Scientist: The target is a ricin B lectin domain protein from Galerina marginata, and the binder is a 77-residue minibinder.

Target sequence: MSLAPGIYLIRNRKTGFYIVPNNKTSSGDLVTTIKIGDQVPKEAKLTVSVDRTGVYTIESDSNLSVADSGKTDKNGKRYLEWQEGDYQWSIKAASTGLWNIKLVNDPKFAADNFTIGRNVILVENGDASETRWEFVSSG

Starting binder: MSEKSREMLEELRENVERFGLKKPSDQALYVYQALYQSKEGFSPKEKKEIIEDFIKDMGMTYEEFIKLAKEAQKALQ

Predicted starting complex, target first:
Amino acid sequence: MSLAPGIYLIRNRKTGFYIVPNNKTSSGDLVTTIKIGDQVPKEAKLTVSVDRTGVYTIESDSNLSVADSGKTDKNGKRYLEWQEGDYQWSIKAASTGLWNIKLVNDPKFAADNFTIGRNVILVENGDASETRWEFVSSG
Amino acid sequence: MSEKSREMLEELRENVERFGLKKPSDQALYVYQALYQSKEGFSPKEKKEIIEDFIKDMGMTYEEFIKLAKEAQKALQ
């Protein structure tokens, strides 16, 4: 089963927190997760696209893409940032209703980092609940 | 405080409302994370000033607010 393109809220299985740019997010800002209370902000609605080769992009409503920064934080964790342009991901079903978000050519998986910082990082173990994401159709 | 700190304070207040974060613990977690992650690189003193203004009408101290944030984060584990 493959993930259909569309507009989604993207929620982490471990934390229940969502990937959300804030309304002032710019290129180079960290991709983070946040708790959503009783209101869903417009910017939490992310556009997921797929090309003919089955490769995905994830974009904010301001056309910034979820991307591997290629950098590590002070704790040695490789992290994601919002970038202009398209960044390509492999999104594969991990179990019913849950998905991994993985580098196309590398076994590194987007994971919610539930320590101080709360940035989304890349890890090598795709089985942990923090590497499992729910794509909730929003439109 | 600086113009950058005032802008951050306004952003924090706007976002807790826009995200519907009504409980002090939810607000504390958000505020603490946002300041820690800010690319402006606020100093510890600047972070404290921003938080103190954020909580001024909430009936709690800076230390109580930080404790709430850390407890909320730990509860995710």

What is the site like?

Colleague: It is mostly loops, mixing hydrophobic side chains, charges and exposed backbone. Every structure and binding effect here is computed rather than measured.

Scientist: The first round replaces Y with S at position 36, in the binder's second helix. Y36 hydrogen-bonds to target K74 and packs against K74, I116 and G117. Would predicted binding remain the same?

Colleague: Yes, roughly, so the starting design stays. Serine only grazes K74, and binder Q37 and Q73 lose some contacts too. The ring seems dispensable.

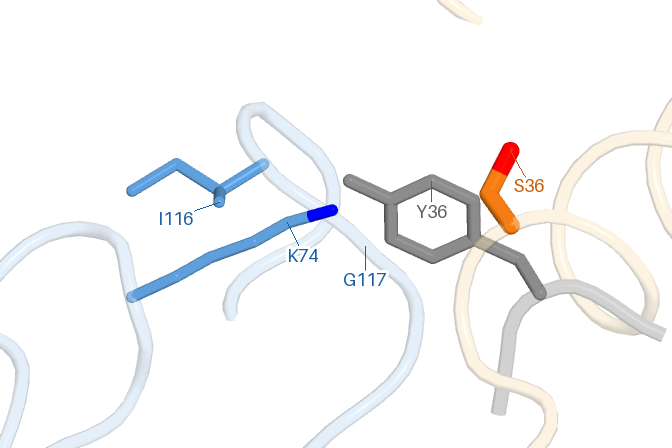
Y to S at position 36 near target K74, I116 and G117, with the old side chain gray, the new orange and target residues blue. Here and below, any dashes link polar atoms that lie close in one sampled model; the text goes by what most predictions agree on, which may be fewer bonds.

Scientist: Next is Q to N at position 73, in the fourth helix. Q73 hydrogen-bonds to the backbone of target F114 and T115 and packs against T115 and I116. Would that hurt the modelled grip?

Colleague: No, it improves greatly, making this the best design so far. N73 keeps the F114 bond and I116 packing, and binder Q33 gains contact with target G117. The shorter amide may let this loop sit more snugly.

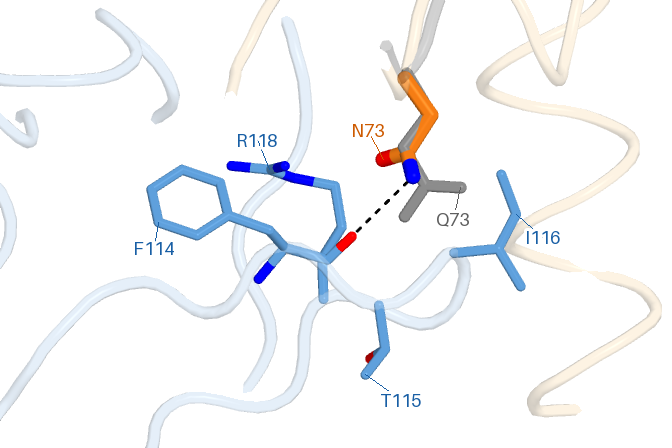
Q to N at position 73, with target F114, T115, I116 and R118.

Scientist: With N73 in place, where does Y to E at position 36 land? The tyrosine now rests against target I116 and G117.

Colleague: Below the best design so far, by prediction. Glutamate touches only I116, although binder Q37 gains a bond to target R118's backbone. Since serine was tolerated, the charge may be the cost here.

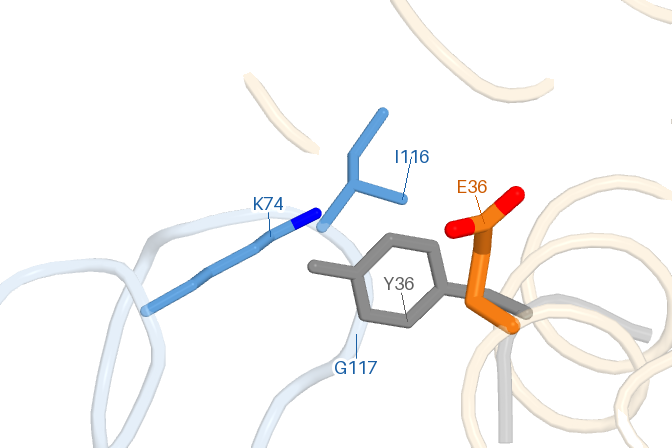
Y to E at position 36, with target K74, I116 and G117.

Scientist: Can Q to L at position 33, with A to M at position 69, be considered beneficial? Q33, in the second helix, bonds to target T33's backbone and packs against G117 and R118. A69, in the fourth, just brushes I116.

Colleague: No, the pair is predicted to be very detrimental, with no reliable binding pose. Leucine cannot make that hydrogen bond and methionine may crowd the loop; either could be responsible.

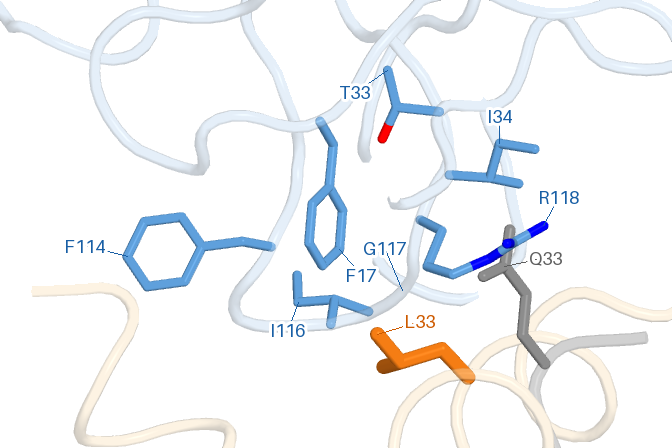
Q to L at position 33, with target T33, G117 and R118.

Scientist: In the first helix, take E to I at position 11 and N to L at position 15. E11 forms a salt bridge with target K24, while N15 has no consistent partner. Is that an upgrade?

Colleague: No, a large predicted downgrade, and the binder's placement becomes uncertain. Losing the charge pair or making this surface greasier might explain it.

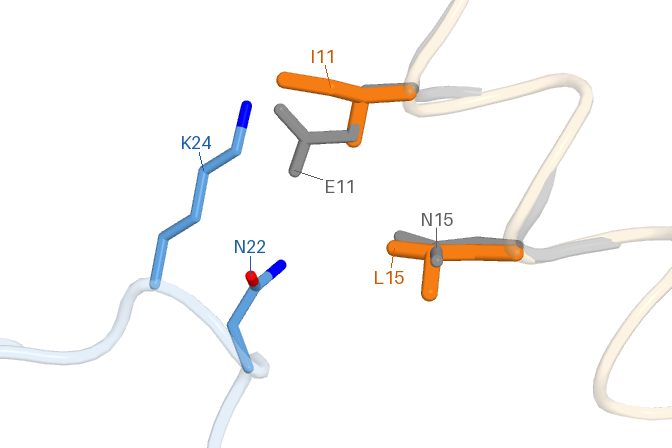
E to I at position 11 and N to L at position 15, overlaid on the earlier pose near target N22 and K24.

Scientist: R18, in the same helix, forms a salt bridge with target E43. If R to L at position 18 were the only difference, would binding hold?

Colleague: No, it is expected to fall sharply, and no convincing pose emerges. Leucine cannot pair with an acid, which suggests the bridge is an anchor.

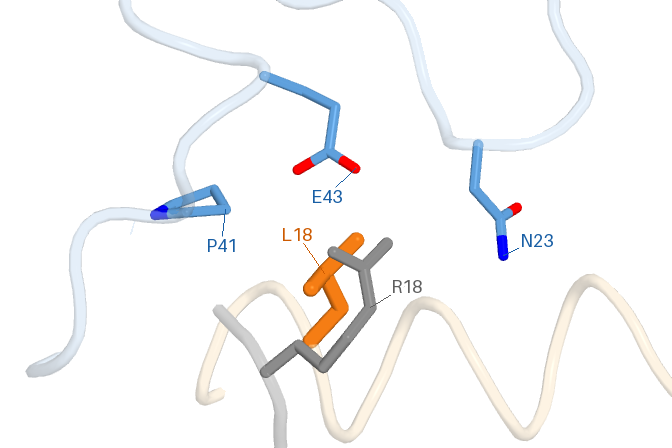
R to L at position 18, with target N23, P41 and E43.

Scientist: Would Q to E at position 33 plus Q to V at position 77 hurt? Q33 meets target T33, G117 and R118. Terminal Q77 packs against F114 and bonds to its backbone.

Colleague: Yes, predicted binding weakens greatly. E33 trades the T33 bond for backbone bonds to G117 and R118, and V77 keeps only the packing. Both remove an amide's hydrogen-bond donor, but their effects cannot be separated.

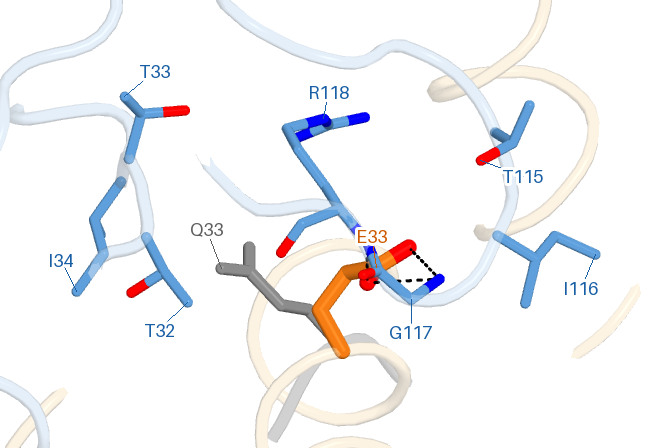
Q to E at position 33, with target T33, G117 and R118.

Scientist: Where does N to S at position 15 with L to I at position 21 land? N15 has no regular contact, and L21, in the loop after the first helix, lies against target K35.

Colleague: Far below in the predictions, without a dependable pose. Isoleucine's branching could distort the loop, or serine could loosen the helix.

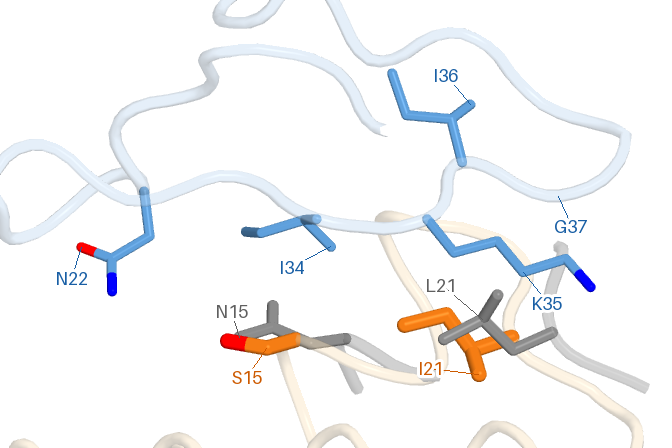
N to S at position 15 and L to I at position 21, with target N22, I34 and K35.

Scientist: F19 ends the first helix, packing against target I34 and P41 and bonding backbone to backbone with G37. Is F to L at position 19 beneficial?

Colleague: No, it is computed to be strongly detrimental. Leucine keeps those contacts, but binder Q33 loses target T33 and G117. Perhaps the larger ring sets the angle of the whole binder.

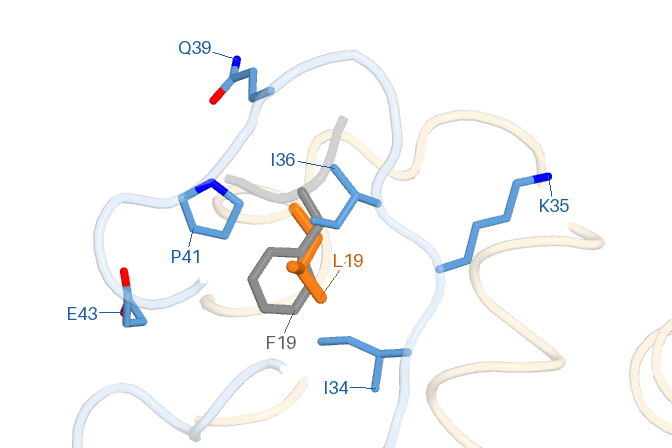
F to L at position 19, with target I34 and P41.

Scientist: Is L to F at position 76 an upgrade? L76, in the fourth helix, packs against target F17.

Colleague: No, it is a predicted downgrade. Phenylalanine keeps F17 and also reaches target T15, so the contacts don't explain the loss.

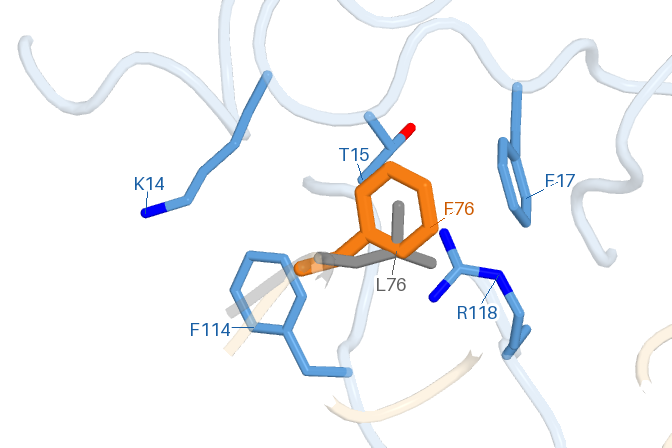
L to F at position 76, with target T15 and F17.

Scientist: D26, in the second helix, packs against target K35 and forms a salt bridge with it. Would binding stay the same with D to E at position 26?

Colleague: No, the prediction drops steeply and the pose becomes doubtful. The charge is unchanged, so side-chain length probably matters.

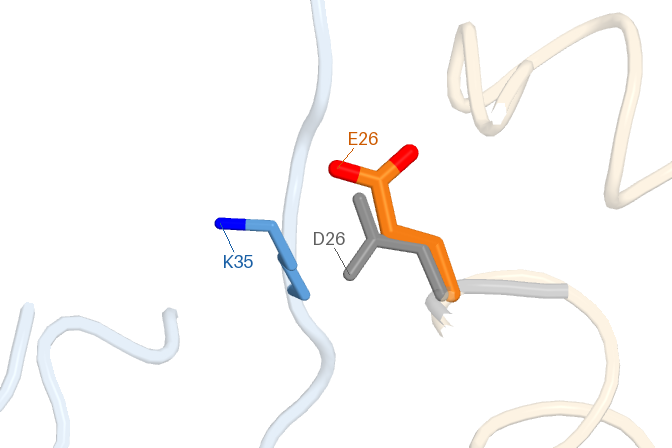
D to E at position 26, with target K35.

Scientist: Would G to A at position 20 weaken the grip? This loop glycine skims target G37, D38 and Q39.

Colleague: Yes, severely in the model, which finds no trustworthy pose. The turn may need backbone angles that favor glycine, or lack room for a methyl.

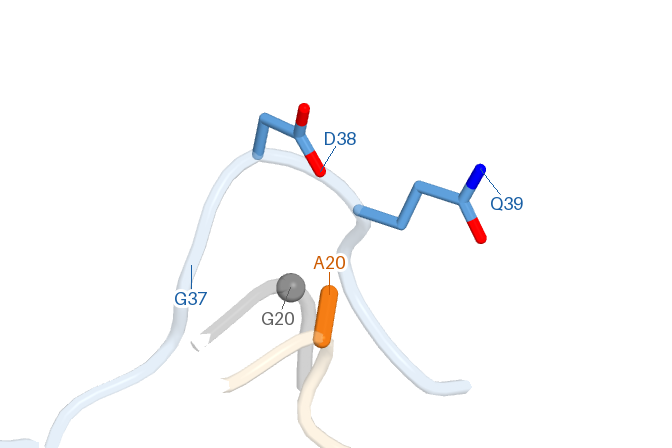
G to A at position 20, with target G37, D38 and Q39.

Scientist: Where does Y to H at position 36 with N to A at position 73 land? Y36 covers target I116 and G117, while N73 touches I116 and bonds to F114's backbone.

Colleague: Far lower, as predicted. H36 has no lasting contact, A73 keeps only I116, and binder Q33 loses target T33 and G117. The missing amide is a plausible cause, though neither replacement is isolated.

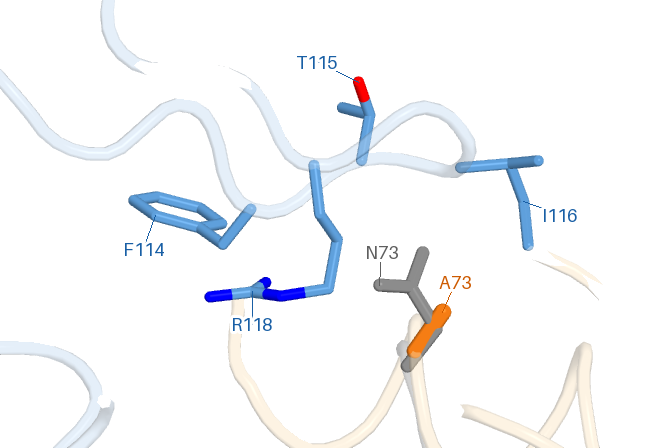
N to A at position 73, with target F114 and I116.

Scientist: F42, in a binder loop, makes no stable contact with the target. Can F to N at position 42 help?

Colleague: No, it is predicted to be very harmful, leaving the docking unresolved. Interface contacts don't explain that; the ring may support the binder's own fold.

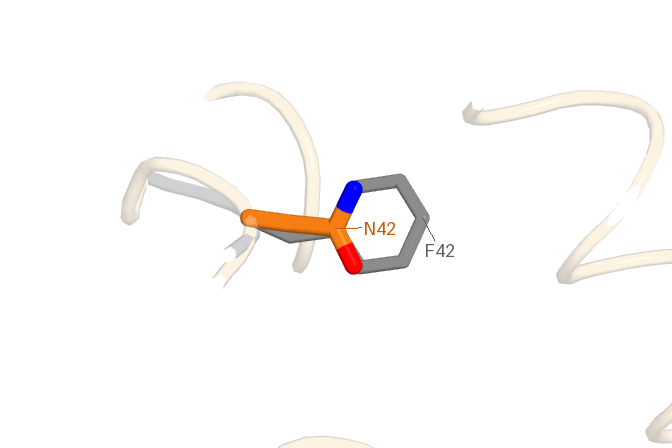
F to N at position 42, with no target residue near enough to draw.

Scientist: L29, in the second helix, packs against target F17. Is L to P at position 29 an upgrade?

Colleague: No, a major predicted downgrade. Proline leaves F17, and binder N73 loses its bond to target F114, despite small gains elsewhere. Proline probably disrupts the helix.

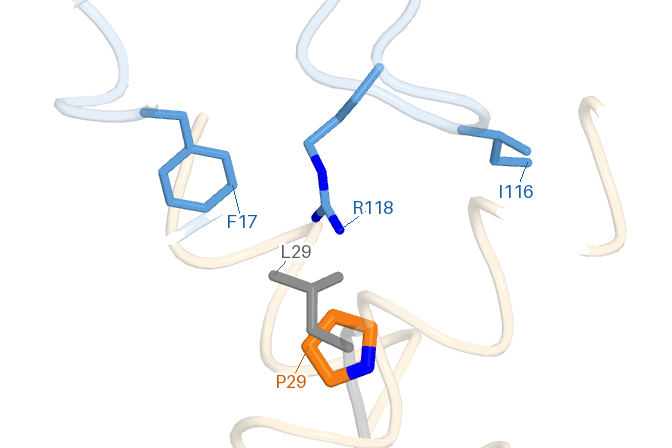
L to P at position 29, with target F17, I116 and R118.

Scientist: Further along that helix, Q37 packs against target T32 and G117 and bonds to G117's backbone. Would Q to N at position 37 leave binding unchanged?

Colleague: No, predicted binding increases, and this becomes the best design so far. N37 keeps both G117 contacts but leaves T32, while binder Q33 stops packing against target R118. A shorter amide may hold the same bond with less freedom to lose.

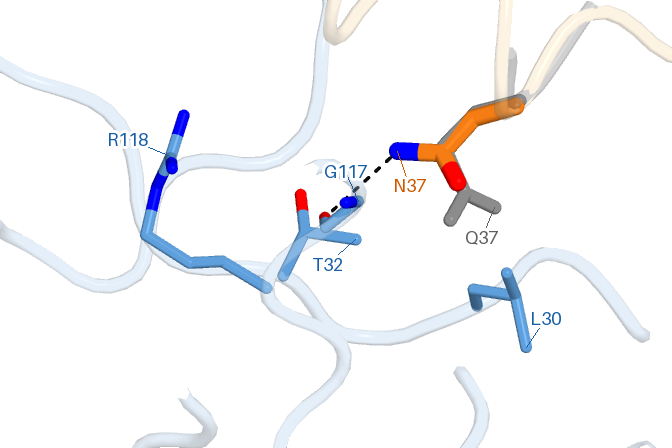
Q to N at position 37, with target T32 and G117.

Scientist: From there, would R to D at position 18 with N to Q at position 37 hurt? R18 pairs with target E43, and N37 bonds to G117.

Colleague: Yes, modelled binding weakens drastically, with no credible pose, so R18 and N37 stay. Q37 docked before, which points toward repulsion between D18 and target E43 without proving it.

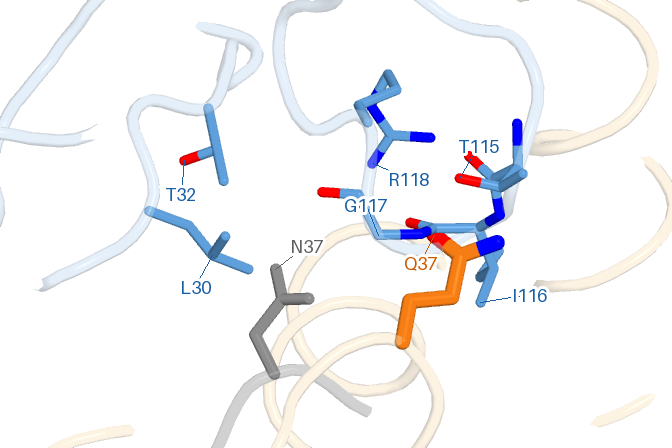
N to Q at position 37, overlaid on the earlier pose near target T32 and G117.

Scientist: Where does Y to L at position 32 with Y to E at position 36 land? Both are in the second helix against target I116. Here Y36 also touches G117 and K74, hydrogen-bonding to the latter.

Colleague: Above, by prediction, so it is now the best design so far. L32 keeps I116, and E36 packs against I116 and G117 without K74. E36 was unfavorable earlier, so L32 or N37 may help accommodate it, but neither new replacement earns the credit alone.

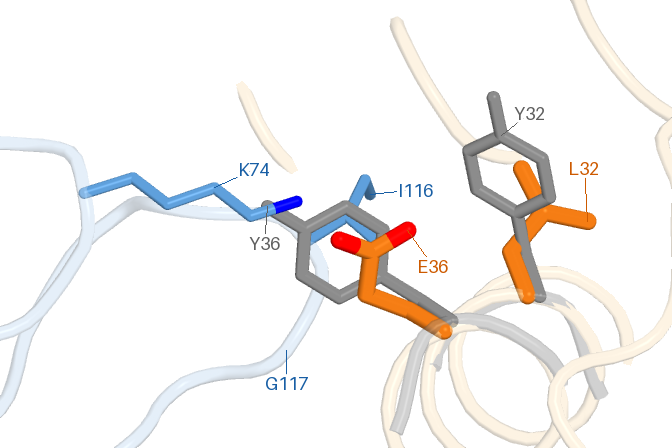
Y to L at position 32 and Y to E at position 36, with target K74, I116 and G117.

Scientist: Is F to E at position 19 with K to D at position 22 beneficial? F19 sits against target I34 and P41, and K22, in the following loop, forms a salt bridge with D38.

Colleague: No, it is predicted to be highly detrimental, and the pose is unreliable. One puts charge on a hydrophobic patch and the other sets acid against acid; either might suffice.

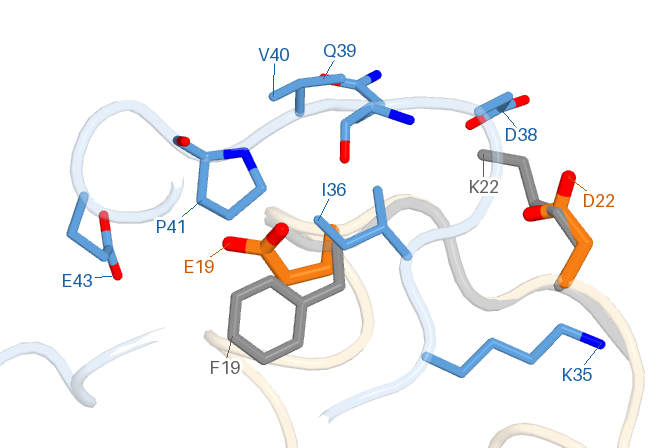
F to E at position 19 and K to D at position 22, overlaid on the earlier pose near target D38 and P41.

Scientist: Which design is best overall?

Colleague: The one carrying L32, E36, N37 and N73. It is predicted to bind far better than the start, with a confidently modelled interface.

Its sequence: MSEKSREMLEELRENVERFGLKKPSDQALYVLQALENSKEGFSPKEKKEIIEDFIKDMGMTYEEFIKLAKEANKALQ

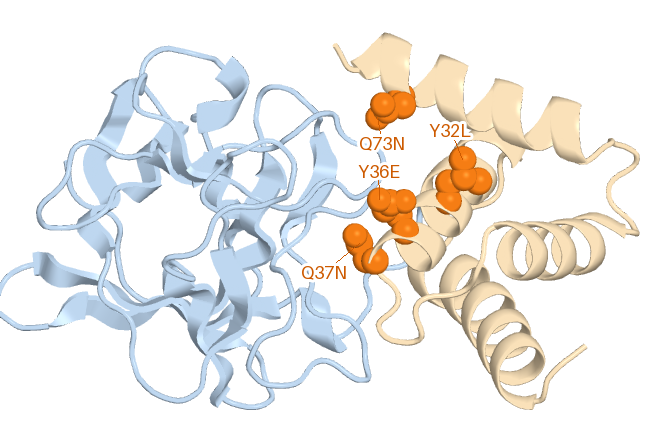
The final complex, with the target pale blue, the binder pale orange and side chains that differ from the start as orange spheres.

Scientist: So what does this target want from a binder?

Colleague: The predictions favor short amides at binder positions 37 and 73, bonding to the backbone of target G117 and F114. Q33 bonds to backbone nearby, and L32 and E36 are favored together against target I116.

They also favor complementary charges: binder R18 with target E43, the short acid D26 with K35 and, less directly tested, K22 with D38. Hydrophobic contact comes from the binder's aromatic F19 against target I34 and P41, and its leucines at 29 and 76 against target F17.

They argue against removing or reversing those charges, adding bulk at binder position 76, putting proline in the second helix, or replacing binder G20 and F42, which probably maintain its shape. Fit appears to matter more here than extra contacts.